Recognition of a DUF1330 domain-containing protein by an antibody Fv

This site on a bacterial DUF1330 domain-containing protein poses a problem of mixed chemistry. Its helices present glutamines and acidic side chains, its strands present basic ones, and both contribute nonpolar groups. A binder that covers such a surface must compensate the polar groups for the water it displaces.

Target sequence: MSVLNFSYAIIKDMDQFQQYVQAAAALMEEAGVEVIARGKFSQTKQGDELMPHIAAVFRYKDLQSLEDFYTSEAYKKIIPLRDAACEMTIQIYDE

Starting antibody Fv: VH: QITLKESGPTLVKPTQTLTLTCTVSGFKVKHSTMHWIRQPPGKALEWLGVIERDGDKDYNAAFMSRLTITKDNSKNQVVLTMNNMDPVDTATYYCARFLILMGALEYWGQGTLVTVSS VL: DIQMTQSPSSLSASVGDRVTITCKASQDISDRLAWYQQKPGKAPKLLIYDADLKLTGVPDRFSGSGYGTDFTFTISSLQPEDIATYFCQQTYELPWTFGQGTKLEIK

The two are predicted to dock like this:
Amino acid sequence: MSVLNFSYAIIKDMDQFQQYVQAAAALMEEAGVEVIARGKFSQTKQGDELMPHIAAVFRYKDLQSLEDFYTSEAYKKIIPLRDAACEMTIQIYDE
Amino acid sequence: QITLKESGPTLVKPTQTLTLTCTVSGFKVKHSTMHWIRQPPGKALEWLGVIERDGDKDYNAAFMSRLTITKDNSKNQVVLTMNNMDPVDTATYYCARFLILMGALEYWGQGTLVTVSS
Amino acid sequence: DIQMTQSPSSLSASVGDRVTITCKASQDISDRLAWYQQKPGKAPKLLIYDADLKLTGVPDRFSGSGYGTDFTFTISSLQPEDIATYFCQQTYELPWTFGQGTKLEIK
Repeated sequence: MSVLNFSYAIIKDMDQFQQYVQAAAALMEEAGVEVIARGKFSQTKQGDELMPHIAAVFRYKDLQSLEDFYTSEAYKKIIPLRDAACEMTIQIYDE
Repeated sequence: QITLKESGPTLVKPTQTLTLTCTVSGFKVKHSTMHWIRQPPGKALEWLGVIERDGDKDYNAAFMSRLTITKDNSKNQVVLTMNNMDPVDTATYYCARFLILMGALEYWGQGTLVTVSS
Repeated sequence: DIQMTQSPSSLSASVGDRVTITCKASQDISDRLAWYQQKPGKAPKLLIYDADLKLTGVPDRFSGSGYGTDFTFTISSLQPEDIATYFCQQTYELPWTFGQGTKLEIK
């Protein structure tokens, strides 16, 4: 069963965030991750106001594929860069 | 470390078929979205087509009747075949990798000039 | 197909000048625009994607802006190594389409 990953990044350092994105893009493509959508926060229509952020939606073949990606040695090596660059929220949804 | 290299004939006669091979190192074509783009001398870039990670293809309508893009994952290659060449098809031909997360053509080959002349 | 109209077609400026290049799309393309630098005899090099997101290693003097149909690429202080042709590309929908390019020269 495929799963959706909603990711929201509140940027701390844009230059480091771009380094993270370039590294993560290559890893996600190698893992067969599908990019469903990407966007920049514009405004809150209704509900609690949010900090400006960058968002993306990904599809993985199944939950195991998502877990394998985020626990891979290649991804773990870029986690320090990610955490220096942004506050990342990673949410998983059944599809 | 990432390289894309276009190879094939540099001179083609009108009506002949052009075959260009893009040989890739530093990443796997199997996991990549690959494009062909050309640039006629002194003119704007023209998109020719794409082959997706899963092998799905899309071609520019202006060329689709004579254009074929294939890939060989085992050789890490992408191949452009273009039938019925004409002098107006004289251009530098590039292969390029599209990074889906960025939505852009991040890596380009150096290009190969193909001249179509009698 | 989405037409990209780029201006000016050529530009001559002095070292240290601010340089501005514009692209207009024939329809709303959101922020789906890339900027490339191409030096003579070389392949294009991606500088900016999604209108304003700069690749790592691209000098601070380069920037992009815009949304919808009007987009701008700026070099804040022109350097001799910036001599090149610059062009935009819409990344909103296939077929990919490109601006005609701006040839940048030093006076």

All structures and binding outcomes described here are computed predictions, not experimental observations. Residues are numbered sequentially along each chain rather than by an antibody convention. Antibody residues are labelled heavy-chain or light-chain, and the others belong to the target.

At the start, heavy-chain Leu101 lies against the target's Val21, Ala25, Val35 and Phe58, while heavy-chain Arg97 pairs with Glu29. The light chain meets Gln18, Gln19, Gln22, Arg38 and Lys40. Each step makes one change in the best design so far, the incumbent, and is judged against it.

1. It seems that light-chain Arg32→Gly, when placed in the incumbent, is highly unfavorable to predicted binding. The arginine rests against target Arg38 and hydrogen-bonds to its backbone, despite their like charges. Glycine removes the repulsion along with the side chain that makes those contacts. The variant cannot be placed reliably on the target, so blaming their loss is an inference. The starting design stays.

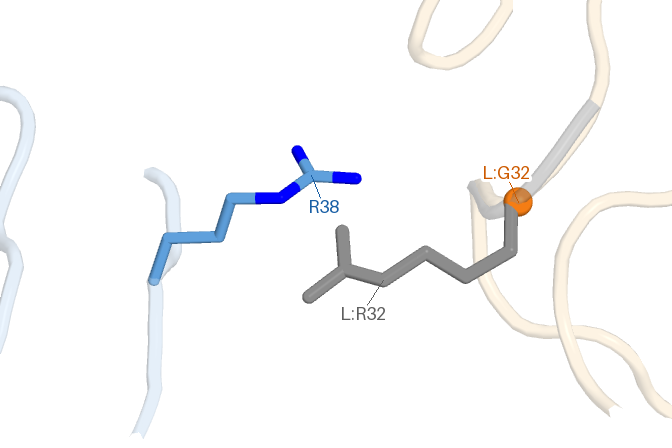
Light-chain Arg32→Gly, with the old side chain in gray, the new residue in orange and target Arg38 in blue. Each close-up shows one of several predicted models, with close polar atoms joined by dashes; the text counts only contacts that most of the models share.

2. The bottom line on light-chain Thr56→Asn is that predicted binding is essentially unaffected. Threonine touches target Gln19 and hydrogen-bonds to Gln22, whereas asparagine both touches and bonds to Gln19. Elsewhere, heavy-chain Ile100 gains contact with Glu29 and heavy-chain Met102 loses contact with Gln22. The exchanges appear to balance, and threonine is retained.

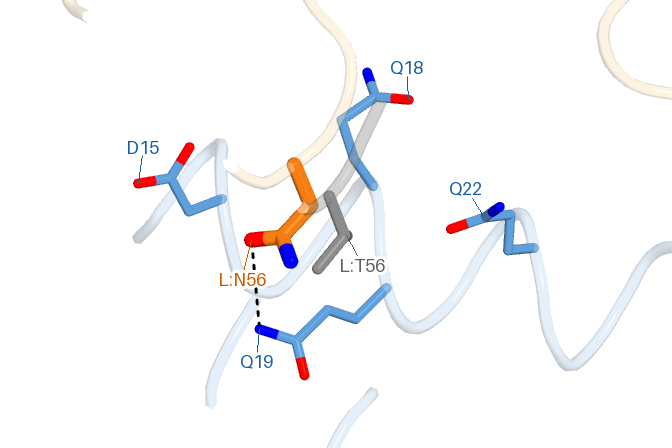
Light-chain Thr56→Asn beside target Asp15, Gln18, Gln19 and Gln22.

3. After light-chain Leu53→Glu, the computed affinity for the target is much lower. Leucine lies against target Lys40, whose charge is already met by light-chain Asp31 and Asp52. Another carboxylate may crowd this acidic cluster while depriving the lysine of a nonpolar neighbor, although there is no dependable model of the new complex to confirm it. Leucine stays.

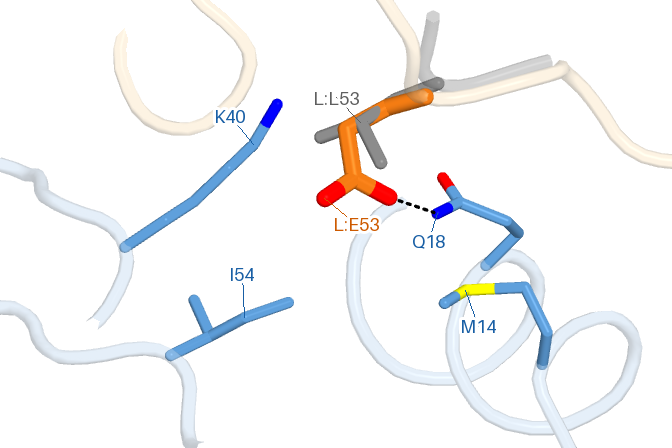
Light-chain Leu53→Glu with target Met14, Gln18, Lys40 and Ile54.

4. Once heavy-chain Arg53→Gln is made, the modelled interaction with the target is undermined. Arginine donates a hydrogen bond to the backbone of Val33, in a target loop. Glutamine can also donate, but here it only grazes Glu29 and Gly32, which suggests that it lacks the reach. The change is dropped.

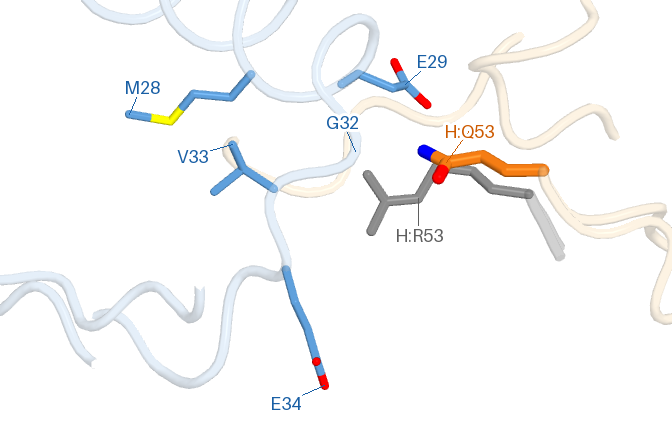
Heavy-chain Arg53→Gln near target Glu29, Gly32 and Val33.

5. Placed in the incumbent, light-chain Leu94→Tyr seems favorable to predicted binding. Neither side chain keeps a persistent contact with the target. The differences appear in the third heavy-chain loop, where heavy-chain Leu99 gains contact with Gln22 and Ala25, heavy-chain Ile100 reaches Met28, and heavy-chain Leu101 leaves Val35. Tyrosine may therefore act indirectly, by altering how that loop sits. This design becomes the incumbent.

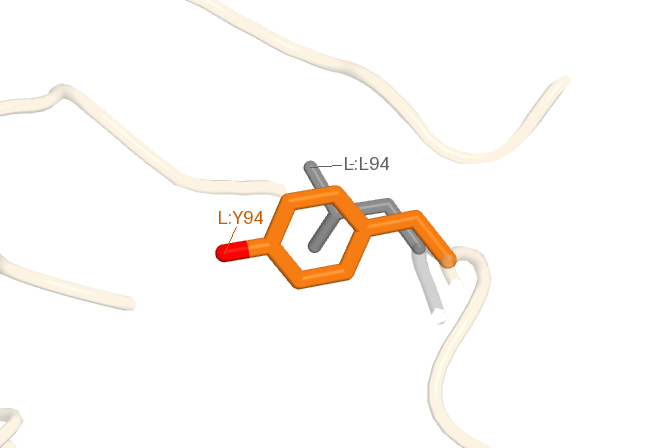
Light-chain Leu94→Tyr, with no target residue near enough to be drawn.

6. For heavy-chain Glu106→Val, the prediction comes down to improved binding. Glutamate hydrogen-bonds to target Gln22, and valine makes van der Waals contact with the same residue. Heavy-chain Leu101 regains Val35 while giving up Ala24 and Met28. A plausible reading is that the hydrogen bond does not repay the cost of partly desolvating a carboxylate. Valine is carried forward along with light-chain Tyr94.

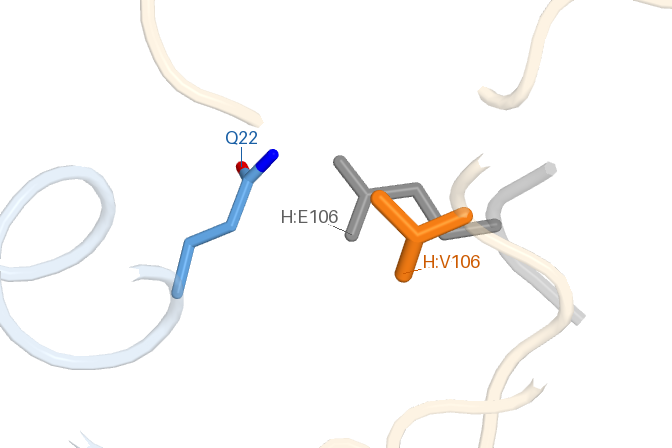
Heavy-chain Glu106→Val beside target Gln22.

7. After light-chain Asp52→Glu, the expected affinity is far lower. The salt bridge to target Lys40 survives, and the longer side chain also leans on the lysine. However, Lys40 loses its hydrogen bond to the backbone of light-chain Asp50 and its contact with light-chain Leu53, and heavy-chain Leu101 leaves Val35. The extra methylene apparently disturbs a closely fitted arrangement even though charge is conserved. Aspartate stays.

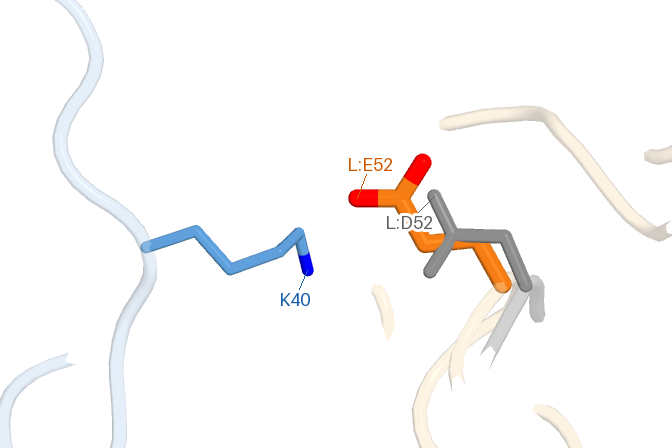
Light-chain Asp52→Glu beside target Lys40.

8. Once heavy-chain Ile100→Trp is made, the predicted interaction is weakened. Tryptophan keeps the main-chain hydrogen bond to target Glu29 and the contact with Val35, but not the packing against Glu29. That glutamate's salt bridge passes from heavy-chain Arg97 to heavy-chain Arg53, and heavy-chain Leu101 trades Val35 for Ala24. The bulky indole seems to force a less favorable arrangement on its neighbors, and isoleucine is kept.

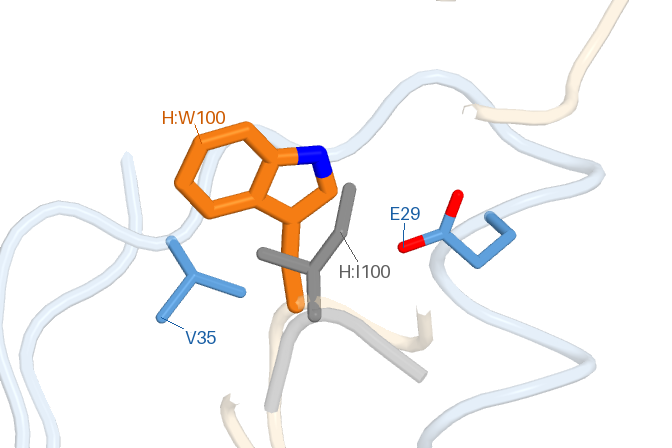
Heavy-chain Ile100→Trp with target Glu29 and Val35.

9. It seems that heavy-chain His31→Lys is unfavorable to computed binding. In the incumbent, histidine rests against target Glu30. Lysine does the same, without forming the salt bridge that its charge might suggest. The contacts do not explain the loss, and histidine remains.

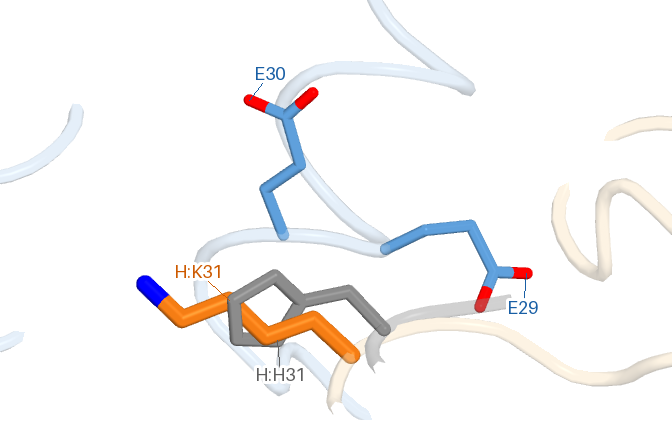
Heavy-chain His31→Lys near target Glu29 and Glu30.

10. The bottom line on heavy-chain Ser32→Arg is much poorer predicted binding. Serine only brushes target Glu29. Arginine forms a salt bridge with it, presses against Glu29 and Gly32, and hydrogen-bonds to the backbones of Met28, Glu29 and Val33. The backbone of heavy-chain Leu101 also gains a bond to Arg38. Against this, heavy-chain His31, Arg53 and Leu99 lose their packing against Glu30, Glu29 and Ala25, respectively. Accommodating a large charged group may cost more than its new bonds return. Serine stays.

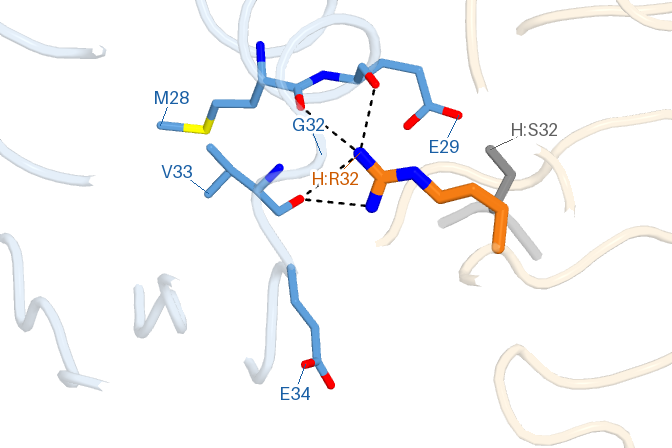
Heavy-chain Ser32→Arg with target Met28, Glu29, Gly32 and Val33, the old binder superimposed on the new pose.

11. After heavy-chain Val106→Leu, the modelled affinity is about the same. Both side chains touch target Gln22. Heavy-chain Ile100 gains Ala25 and Met28, heavy-chain Leu101 exchanges Val35 for Ala24, and light-chain Thr56 and Gly57 lose hydrogen bonds to Asp15. Together with step 6, this suggests that nonpolar character matters more here than exact size. Valine is retained.

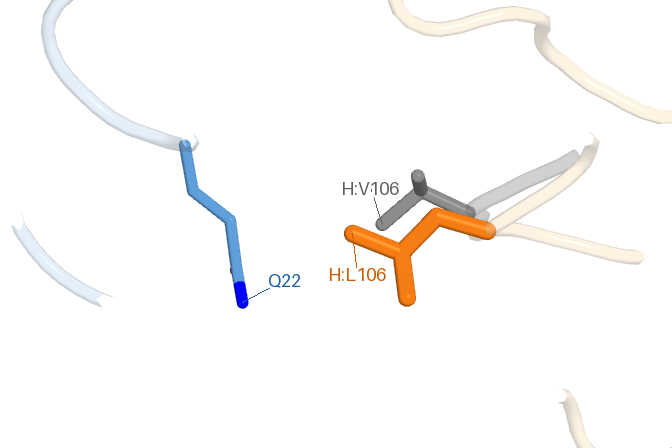
Heavy-chain Val106→Leu beside target Gln22.

12. Once light-chain Asp31→Pro is made, the computed interaction is undermined. Aspartate forms a salt bridge with target Lys40, whereas proline has no lasting target contact. Light-chain Asp50 and Leu53 also release Lys40, and light-chain Arg32 loses its bond to the Arg38 backbone, although the backbone of heavy-chain Met102 gains a bond to Arg38. The ion pair probably helps to hold the neighboring contacts in register. The change is dropped.

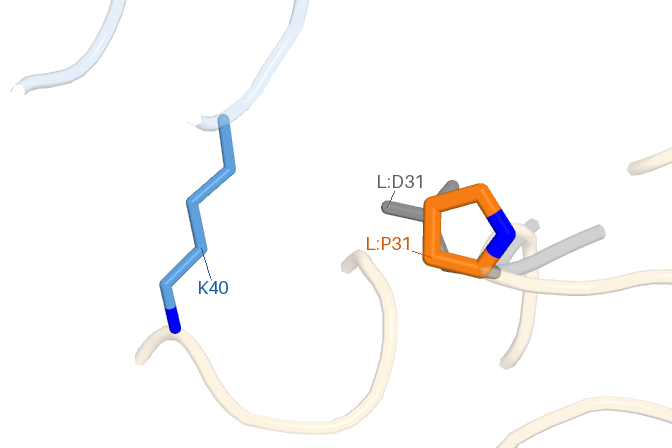
Light-chain Asp31→Pro beside target Lys40.

13. Placed in the incumbent, light-chain Lys54→Ser seems inconsequential for predicted binding. Each side chain makes only a glancing contact with target Gln18. This position appears too peripheral for the loss of length and charge to matter, and the incumbent keeps its lysine.

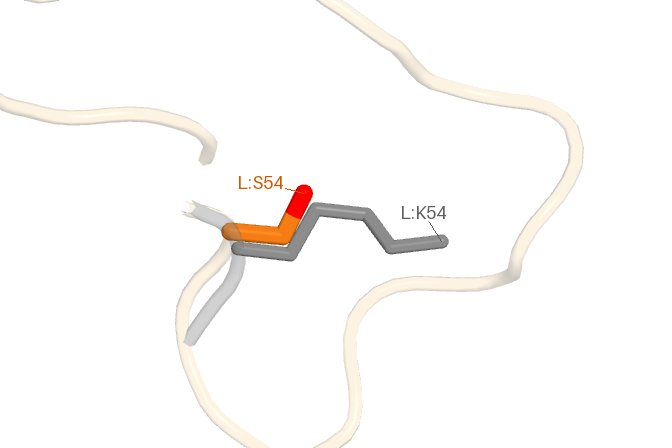
Light-chain Lys54→Ser, with no target residue close enough to appear.

14. For light-chain Asp31→Tyr, the prediction comes down to far poorer binding. Tyrosine lies against target Lys40 and hydrogen-bonds to the Arg38 backbone, but the salt bridge is gone and light-chain Arg32 loses its own bond to that backbone. The main chain of heavy-chain Met102 gains a bond to Arg38, while heavy-chain Ile100 and Leu101 lose packing against Glu29 and Val35, respectively. As with proline, the likely lesson is that Lys40 needs a countercharge here. Aspartate stays.

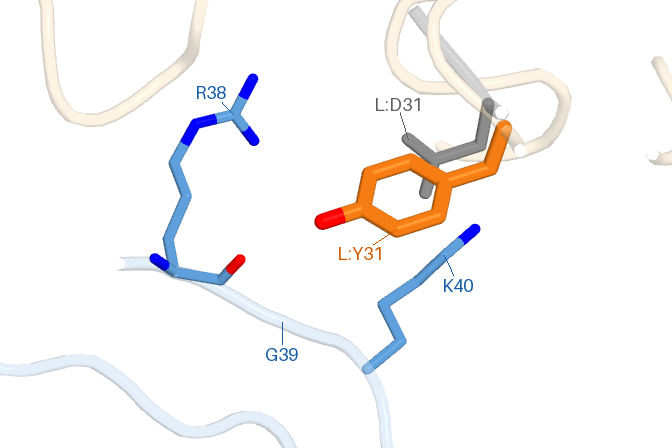
Light-chain Asp31→Tyr with target Arg38, Gly39 and Lys40.

15. After heavy-chain Leu99→Arg, the predicted affinity is much lower. Leucine covers Gln22 and Ala25 on the target's helical surface. Arginine abandons them for a salt bridge with Glu29, and hydrogen bonds disappear from heavy-chain Tyr107 to Gln22 and from light-chain Thr56 and Gly57 to Asp15. Because heavy-chain Arg97 already pairs with Glu29, another cation probably offers little compensation. Leucine is kept.

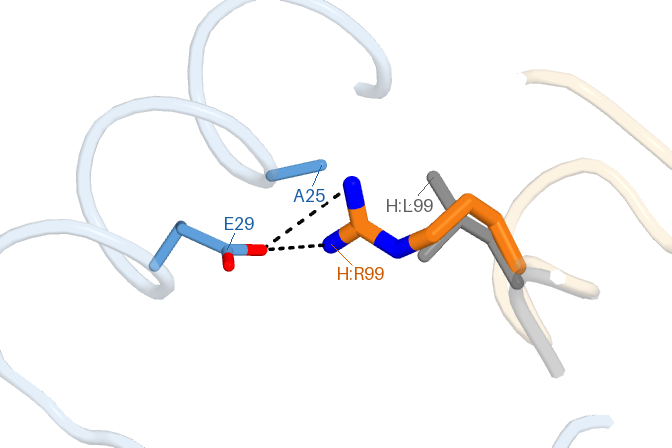
Heavy-chain Leu99→Arg with target Ala25 and Glu29, the old binder superimposed on the new pose.

16. Once light-chain Tyr49→Phe is made, the modelled interaction is severely undermined. This framework tyrosine both lies against target Gln18 and hydrogen-bonds to it. Phenylalanine preserves the ring contact but cannot make the bond. Since no other contact changes, the hydroxyl is the likely source of the difference, perhaps because its removal leaves a covered amide without a partner. Tyrosine stays.

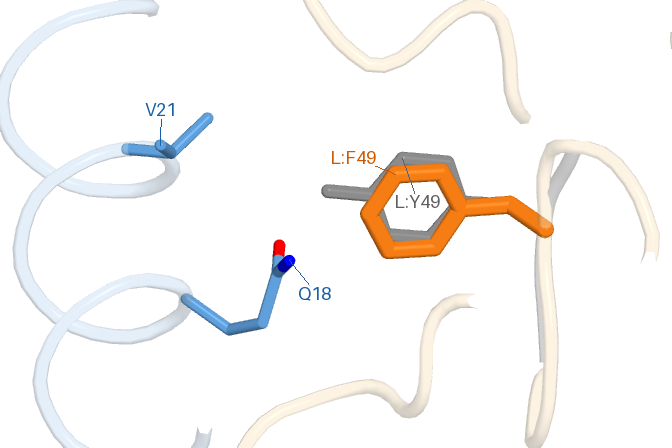
Light-chain Tyr49→Phe with target Gln18 and Val21.

17. It seems that light-chain Arg32→Gly, when placed in the present incumbent, is unfavorable to predicted binding. The loss is smaller than in step 1, and this time the complex can be examined. Glycine replaces neither the arginine's packing against target Arg38 nor its bond to that backbone. The main chains of heavy-chain Leu101 and Met102 gain bonds to Arg38, which may partly compensate, while heavy-chain Ile100 loses packing against Glu29. The arginine's contacts appear to outweigh the charge repulsion, and it is retained.

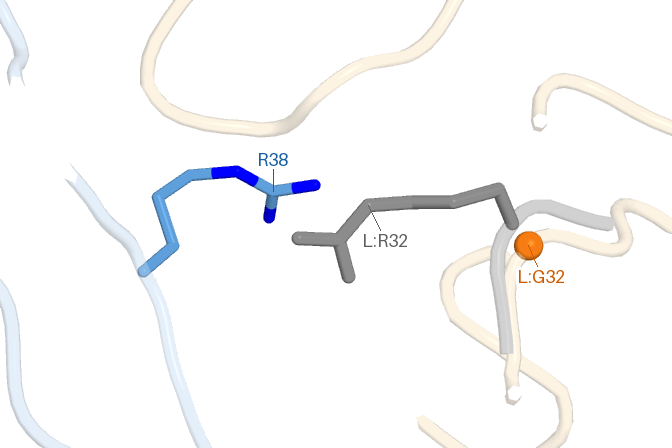
Light-chain Arg32→Gly beside target Arg38.

18. The bottom line on light-chain Trp96→Phe is improved predicted binding. Neither ring engages the target steadily, but with phenylalanine the backbones of heavy-chain Ile100 and Leu101 gain hydrogen bonds to target Arg38. The smaller ring may give the heavy-chain loop room to settle without sacrificing other contacts. The change is carried forward.

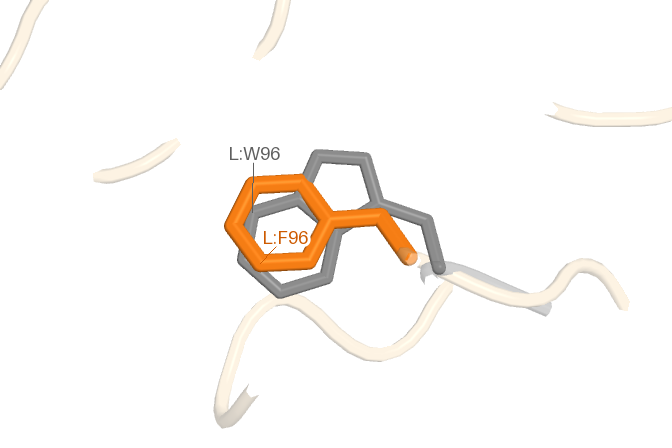
Light-chain Trp96→Phe, with no target residue near enough to be drawn.

The best design overall combines light-chain Leu94→Tyr, heavy-chain Glu106→Val and light-chain Trp96→Phe. It is predicted to bind far better than the starting Fv, and its interface is modelled with confidence.

Final sequence: VH: QITLKESGPTLVKPTQTLTLTCTVSGFKVKHSTMHWIRQPPGKALEWLGVIERDGDKDYNAAFMSRLTITKDNSKNQVVLTMNNMDPVDTATYYCARFLILMGALVYWGQGTLVTVSS VL: DIQMTQSPSSLSASVGDRVTITCKASQDISDRLAWYQQKPGKAPKLLIYDADLKLTGVPDRFSGSGYGTDFTFTISSLQPEDIATYFCQQTYEYPFTFGQGTKLEIK

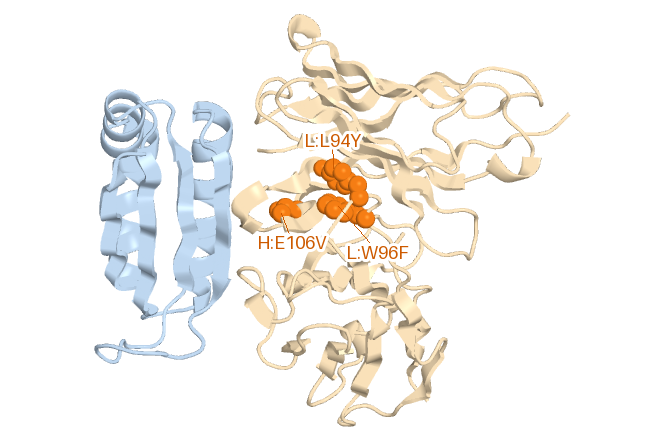
The whole final complex, with the target in pale blue, the binder in pale orange and the side chains that differ from the start as orange spheres.

On the light chain, the predictions favor a precise fit around target Arg38 and Lys40. Short acidic side chains at light-chain positions 31, 50 and 52 supply the countercharge, light-chain Leu53 gives the lysine a nonpolar neighbor, and light-chain Arg32 reaches the strand backbone. Light-chain Tyr49 needs its hydroxyl for Gln18, whereas light-chain positions 54 and 56 tolerate the polar replacements tried. Tyrosine at light-chain position 94 and phenylalanine at 96 are preferred, apparently as indirect support for the third heavy-chain loop.

On the heavy chain, the predictions favor aliphatic side chains at positions 99, 100 and 106, around an untested heavy-chain Leu101 that occupies the target's nonpolar patch. At the target's acidic edge, heavy-chain Arg97 pairs with Glu29, heavy-chain Arg53 supplies a long donor for the Val33 backbone, and heavy-chain His31 and the small Ser32 are preferred to lysine and arginine. The predictions argue against lengthening or adding acids near Lys40, removing its countercharge, or crowding Glu29 with bulky or additional basic groups. A new contact is a poor bargain here when it displaces those already in place.